The starting design is a nanobody that sits against an ASCH domain-containing protein, using all three CDRs and part of its framework.

Target sequence: MTDHQSLPRAEFGFPGPLRDRLVAAVLSGAKTTTTSLAVGYRVAGEPLPQVGGRSVLVDSAERPLAVLETVEVRVLPLGHVELAHAVDEGEGHATLAAWRADHEAFWHSPELRASLGDPEFTVDDGTEVVTERFRVERRL

Starting nanobody: EVQLVESGGGLVQAGGSLRLSCAASGSIRGLNFMGWYRQAPGKQRVVVASIFGRSSINYSNSVKGRFTISRDNAKNTVYLQMNSLKPEDTAVYYCWLIRSRLDRYWGQGTQVTVSS

Here is the predicted structure of the unmutated complex.
Amino acid sequence: MTDHQSLPRAEFGFPGPLRDRLVAAVLSGAKTTTTSLAVGYRVAGEPLPQVGGRSVLVDSAERPLAVLETVEVRVLPLGHVELAHAVDEGEGHATLAAWRADHEAFWHSPELRASLGDPEFTVDDGTEVVTERFRVERRL
Amino acid sequence: EVQLVESGGGLVQAGGSLRLSCAASGSIRGLNFMGWYRQAPGKQRVVVASIFGRSSINYSNSVKGRFTISRDNAKNTVYLQMNSLKPEDTAVYYCWLIRSRLDRYWGQGTQVTVSS
């Protein structure tokens, strides 16, 4: 039981309805992937996620619910992201175009551009993204 | 139900200083994107300072060298220290916090007025 106390926390959103929905999606298996910009890791000074990495999923009351394990990490061009990956993000996208539009709206936001230090930042099919697949290793 | 509450605005003479605070109702530790933007009357908002992750801090050219953004994770608070204020800095200042694409929050704003 206490071995998970040393793991980083997998906090999906702030506590509240969004966290409740994302936690439910992870526990049900509807959400098993995520996508982020590769440049974000470099600018933030953070290491890429690693296969075998573990984290603790917490609910809105900050109670540990599950240990998540990263089972796949890829760095690939945005144009190579497959529909199956986009569906597995658990947000109800039926097409890559819809998935892409939602992500580009965020990636081109003033806040993200300022955080990257590039007010004209744009993505295209050659832009590198980091995809992760994870699983619920055990429930707590 | 996340709340961001700004404070510390007010009226100050040119050359003066103010420190803005933005208290979050939840933890700000980790890889959060956070920052400040301002909006003057009749103008579009402009991001003036941002923190991204542990080490990336950016400022707009108009405030670089005068403003300093910082964070206190124990208090879940983001600060903006504003020195050498100019009348052009007059605006409503808003803090923002982004954990992810789906998880974005903005405060209600605090007025800063710099008189000549």

Numbering runs sequentially along each chain and follows no antibody scheme. CDR3 reaches from the target's loop around F14 to its acidic E91 and helical F106. CDR2 lies over the target's V43, A44, A114 and S115, while the binder's framework meets the target's E111.

The structures and binding effects described here, however plausible, are all predictions and not measurements. Each mutant is built on the incumbent, the best design so far, and compared with it.

## Mutant 1: position 99

With R99N, the binder is likely much looser than the incumbent. In CDR3, R99 forms a salt bridge with the target's E11 and lies against its G13 and F14. The mutant has no reliable pose, so we can only infer that the short, neutral asparagine lacks the reach or charge to do the same.

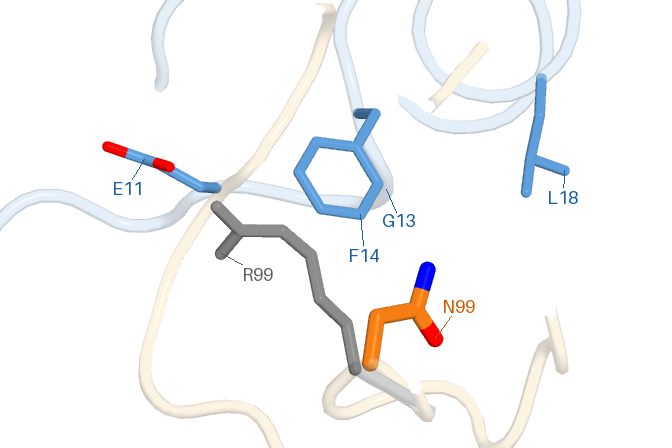
R99N laid onto the earlier pose near E11, G13 and F14, with the old side chain gray, the new one orange and target residues blue. Each close-up shows one of several predicted models, with close polar atoms joined by dashes; a bond that most other predictions lack is treated as absent in the text.

## Mutant 2: positions 33 and 99

After F33G+R99N, the binder is predicted to show a large loss in affinity. Glycine removes a CDR1 ring that touches the target's F106 and L112, and again no dependable pose emerges. Since R99N alone fares very poorly, the effect of F33G cannot be read.

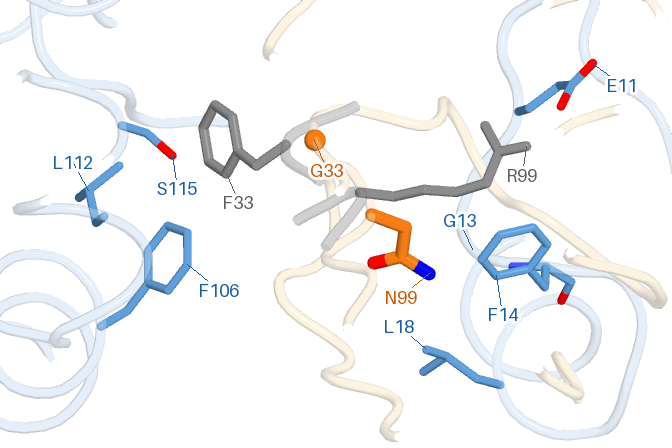
F33G+R99N laid onto the earlier pose, with the target's E11, F14, F106 and L112.

## Mutant 3: positions 101 and 102

For this binder, R101Y+L102F is expected to hinder binding severely. In CDR3, R101 pairs with the target's E89 and E91, and L102 rests against its L18 and E91. The mutant cannot be placed with confidence. Two aromatic rings may be too bulky here.

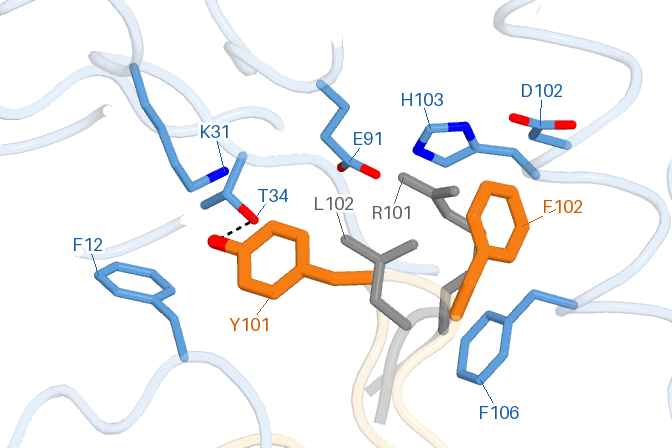
R101Y+L102F with the target's E91, H103 and F106.

## Mutant 4: position 98

I98F likely makes the binder tighter than the incumbent. Both old and new CDR3 side chains touch the target's F106 and E111, so the broader ring presumably covers the same patch more fully. I98F is carried forward.

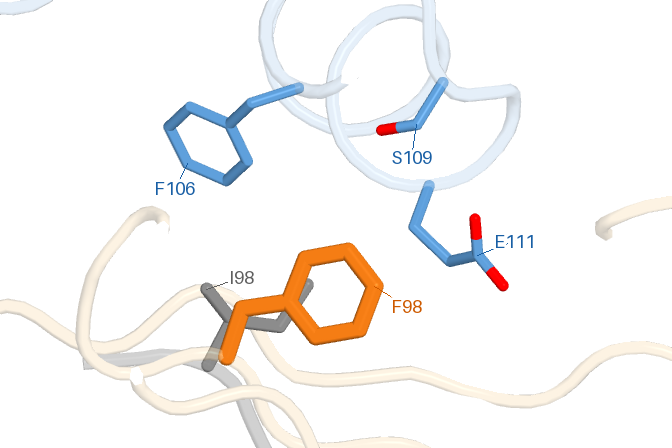
I98F beside the target's F106 and E111.

## Mutant 5: position 50

After S50Y, modelled affinity falls steeply. The small CDR2 serine sits against the target's A114 and hydrogen-bonds to its backbone. Tyrosine yields no trustworthy pose, probably because a ring cannot fit so close to the helix.

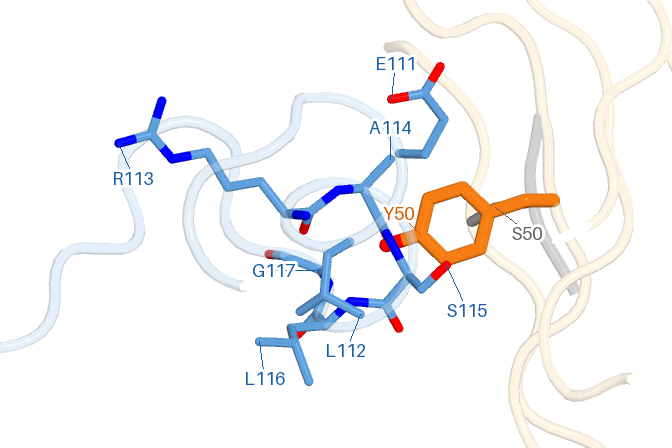
S50Y laid onto the earlier pose near the target's A114 and S115.

## Mutant 6: positions 98 and 102

F98I+L102D is predicted to hinder binding badly, and the pose becomes uncertain. The first edit undoes the ring against the target's F106, and the second would put a negative charge beside its E91. The starting design has I98 and a defined interface, which suggests that charge repulsion adds to the damage.

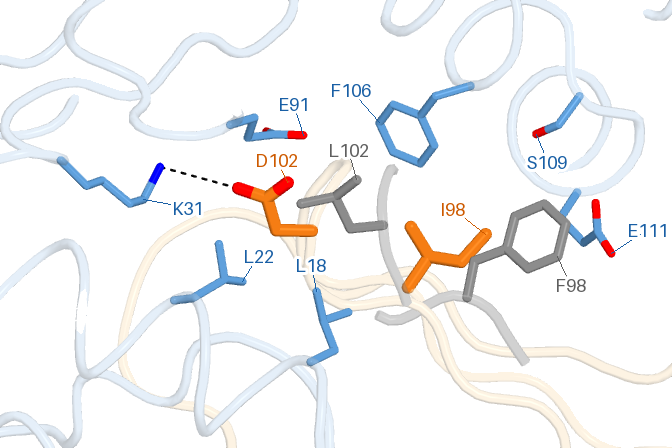
F98I+L102D with the target's L18, E91, F106 and E111.

## Mutant 7: positions 101 and 102

With R101P+L102S, the binder is likely tighter than the incumbent. Proline gives up arginine's salt bridges but stays against the target's H103 and F106 and adds its D102. Serine trades leucine's nonpolar contacts for a hydrogen bond to the target's E91. A stiffer CDR3 and a hydroxyl suited to that acid could both contribute. Both edits are kept.

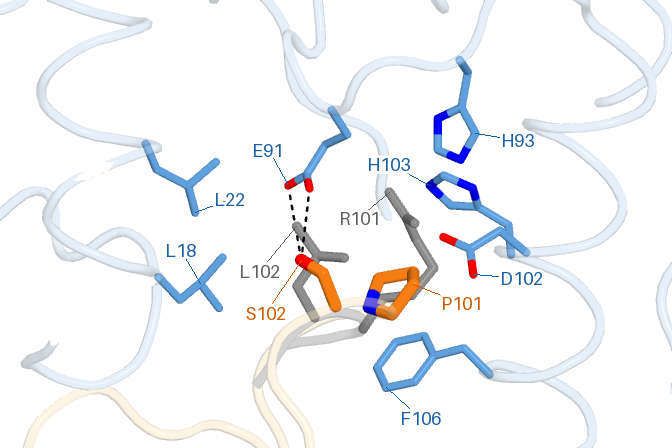
R101P+L102S with the target's E91, D102, H103 and F106.

## Mutant 8: positions 26 and 101

After G26Y+P101V, the binder is expected to lose affinity. In CDR1, glycine only grazes the target's F14, whereas tyrosine lies against both F14 and P15. Valine keeps proline's partners. Elsewhere contacts come and go, with the binder's L31 leaving the target's F14. These changes do not clearly explain the loss.

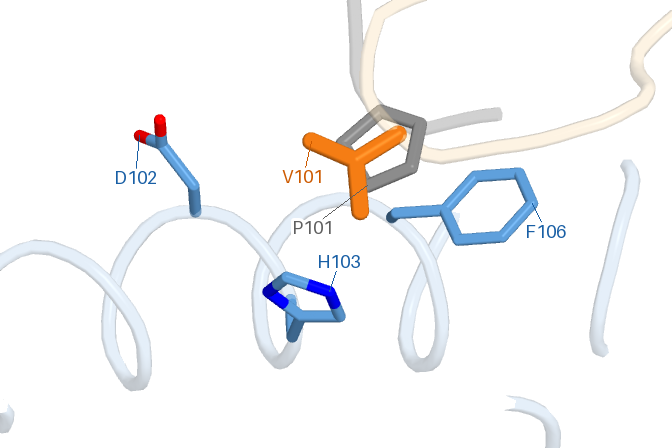
P101V against the target's D102, H103 and F106.

## Mutant 9: positions 31 and 100

For this binder, L31W+S100F is computed to hinder binding greatly. L31 in CDR1 touches the target's F14, and S100 in CDR3 just brushes its F106. Enlarging both leaves no credible pose, perhaps through crowding by either ring.

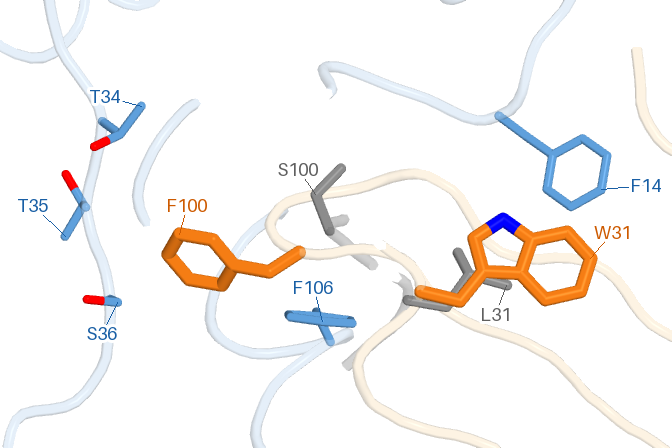
L31W+S100F laid onto the earlier pose near the target's F14 and F106.

## Mutant 10: positions 33 and 99

F33L+R99K likely leaves the binder far looser than the incumbent. Leucine still meets the target's F106 and L112 but loses its S115. Lysine's hydrogen bond goes to the backbone of the target's E11, where arginine's went to G13. These modest shifts hardly account for so large a drop, and neither edit can be singled out.

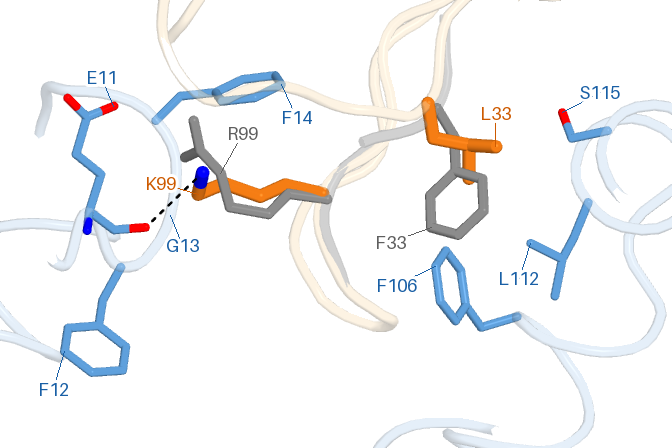
F33L+R99K with the target's E11, G13, F106, L112 and S115.

## Mutant 11: positions 29 and 33

After R29S+F33Y, the binder is predicted to gain affinity. In CDR1, R29 has a salt bridge with the target's E11 but also sits near its positive R9; serine makes no lasting contact. Tyrosine keeps phenylalanine's partners, the target's F106, L112 and S115. The binder's L4 and A24 now reach the target's F14, and its L31 moves to the target's Y41. Relief of repulsion or this resettling may explain the gain. Both edits carry forward.

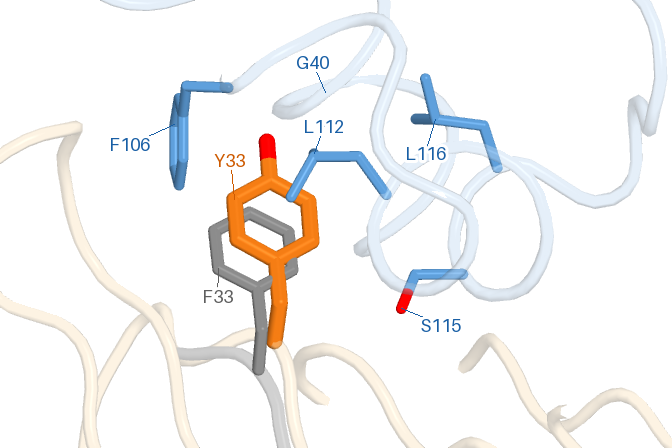
F33Y with the target's F106, L112 and S115.

## Mutant 12: positions 101 and 102

P101S+S102T is expected to hinder binding sharply. Neither new residue holds a steady contact, so CDR3 loses proline's fit against the target's helix and serine's bond to its E91. The binder's S55 in CDR2 also loses its hydrogen bonds, suggesting a disturbance beyond the edited loop.

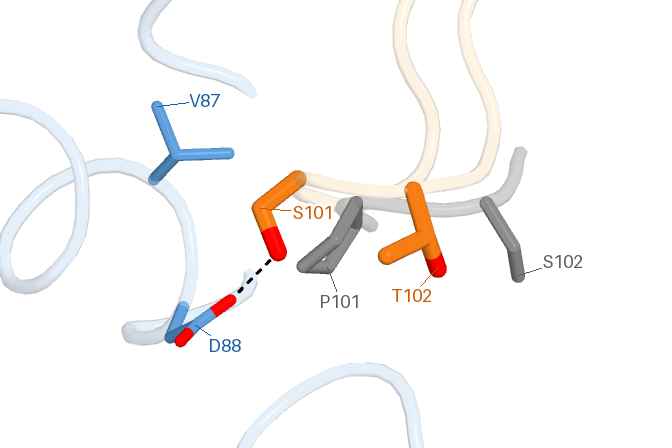
P101S+S102T near the target's V87 and D88, with the old binder laid onto the new pose.

## Mutant 13: positions 56 and 102

With S56W+S102L, the binder is likely much looser than the incumbent, and its placement is unresolved. S56 in CDR2 touches the target's V43 and bonds to the backbone of its S115, a space that may be too narrow for tryptophan. Leucine, although present in the starting design, cannot supply S102's hydrogen bond to the target's E91.

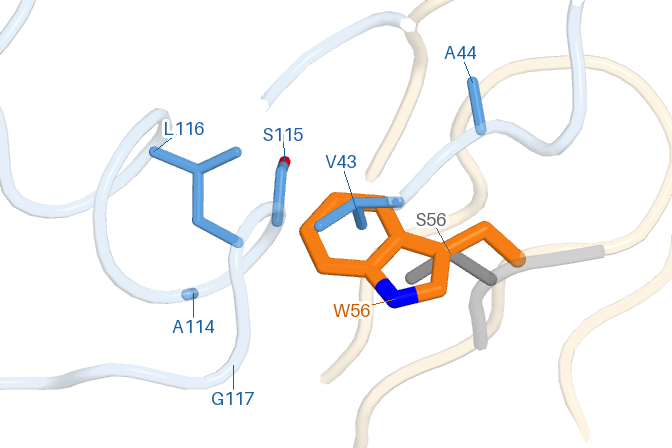
S56W laid onto the earlier pose near the target's V43 and S115.

## Mutant 14: positions 26 and 101

After G26S+P101T, computed affinity drops a long way. Serine touches the target's P15, while threonine keeps its D102 and F106 but loses H103. The binder's L4 and A24 also leave the target's F14. As in mutant 8, replacing both glycine and proline may upset loop shape, though their effects cannot be separated.

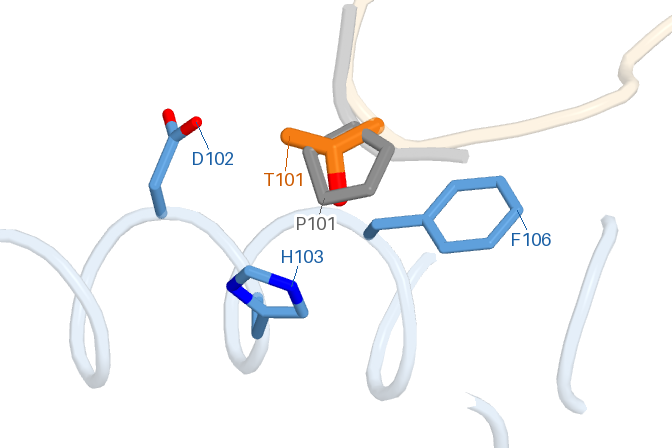
P101T with the target's D102, H103 and F106.

## Mutant 15: positions 30 and 52

For this binder, G30N+F52L is predicted to help binding. Glycine in CDR1 has no steady partner, whereas asparagine hydrogen-bonds to the target's E46. Leucine in CDR2 keeps the target's V43 and A44 but gives up its G40 and S115, and the binder's Y33 leaves the target's F106. The new polar contact may outweigh these losses, or leucine may simply fit better. Both edits are kept.

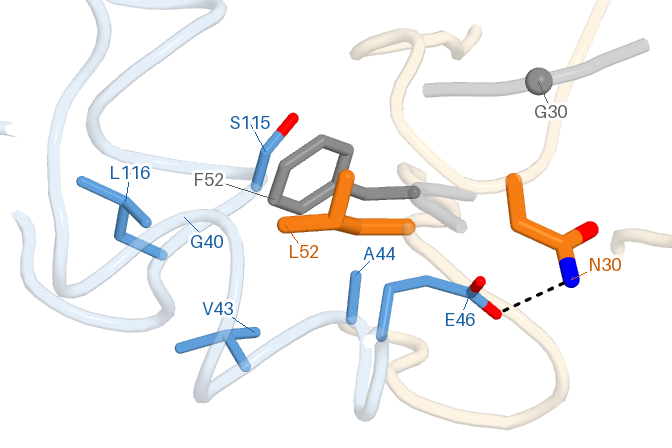
G30N+F52L with the target's V43, A44 and E46.

## Mutant 16: position 31

L31N likely leaves binding on par with the incumbent. Asparagine retains leucine's contact with the target's E46 but loses its Y41, while the binder's S27 gains a hydrogen bond to the target's R9. The changes may cancel, and L31 stays.

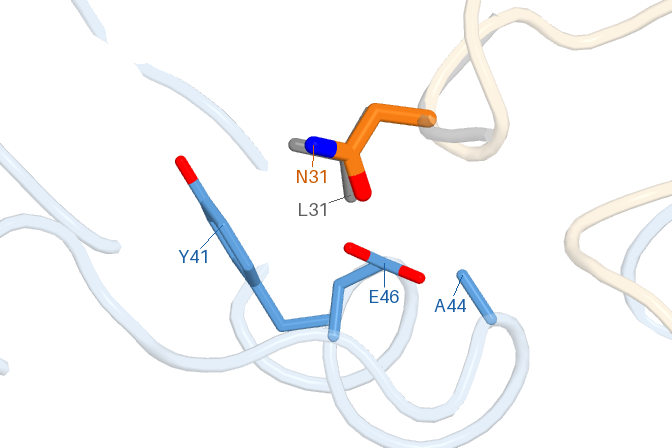
L31N near the target's Y41 and E46.

## What the target wants

The best design is mutant 15, which carries R29S+G30N+F33Y+F52L+I98F+R101P+L102S. It is predicted to bind far better than the start, with a confidently modelled interface.

Final nanobody: EVQLVESGGGLVQAGGSLRLSCAASGSISNLNYMGWYRQAPGKQRVVVASILGRSSINYSNSVKGRFTISRDNAKNTVYLQMNSLKPEDTAVYYCWLFRSPSDRYWGQGTQVTVSS

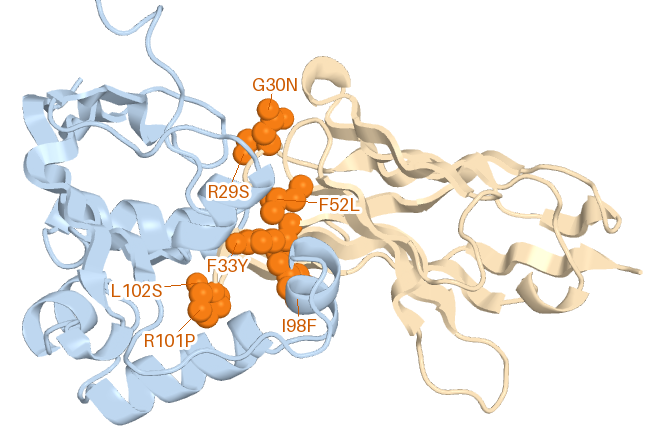
The final complex, with the target pale blue, the binder pale orange and side chains that differ from the start as orange spheres.

The predictions favor a binder whose CDR3 covers the target's F14 loop and F106 helix. That means an aromatic ring at binder position 98, arginine at 99, and compact proline at 101 paired with serine at 102, which bonds to the target's E91. The binder's L4, A24, L97 and Y105 gather around the target's F14, while its W96 and W106 meet the target's E111.

In CDR1 and CDR2, the favored design has a neutral residue at 29, a hydrogen-bond donor at 30 for the target's E46, a ring at 33, and leucine at 52 against the target's V43 and A44. Small polar side chains at 50 and 56 suit the close approach to the target's helices, and position 31 accepts leucine or asparagine.

The predictions argue against asparagine at 99 and a bulky ring at 50. On the weaker evidence of paired edits, they also discourage acid at 102, large rings at 31, 56 and 100 to 102, and replacing the binder's P101 once it is in place.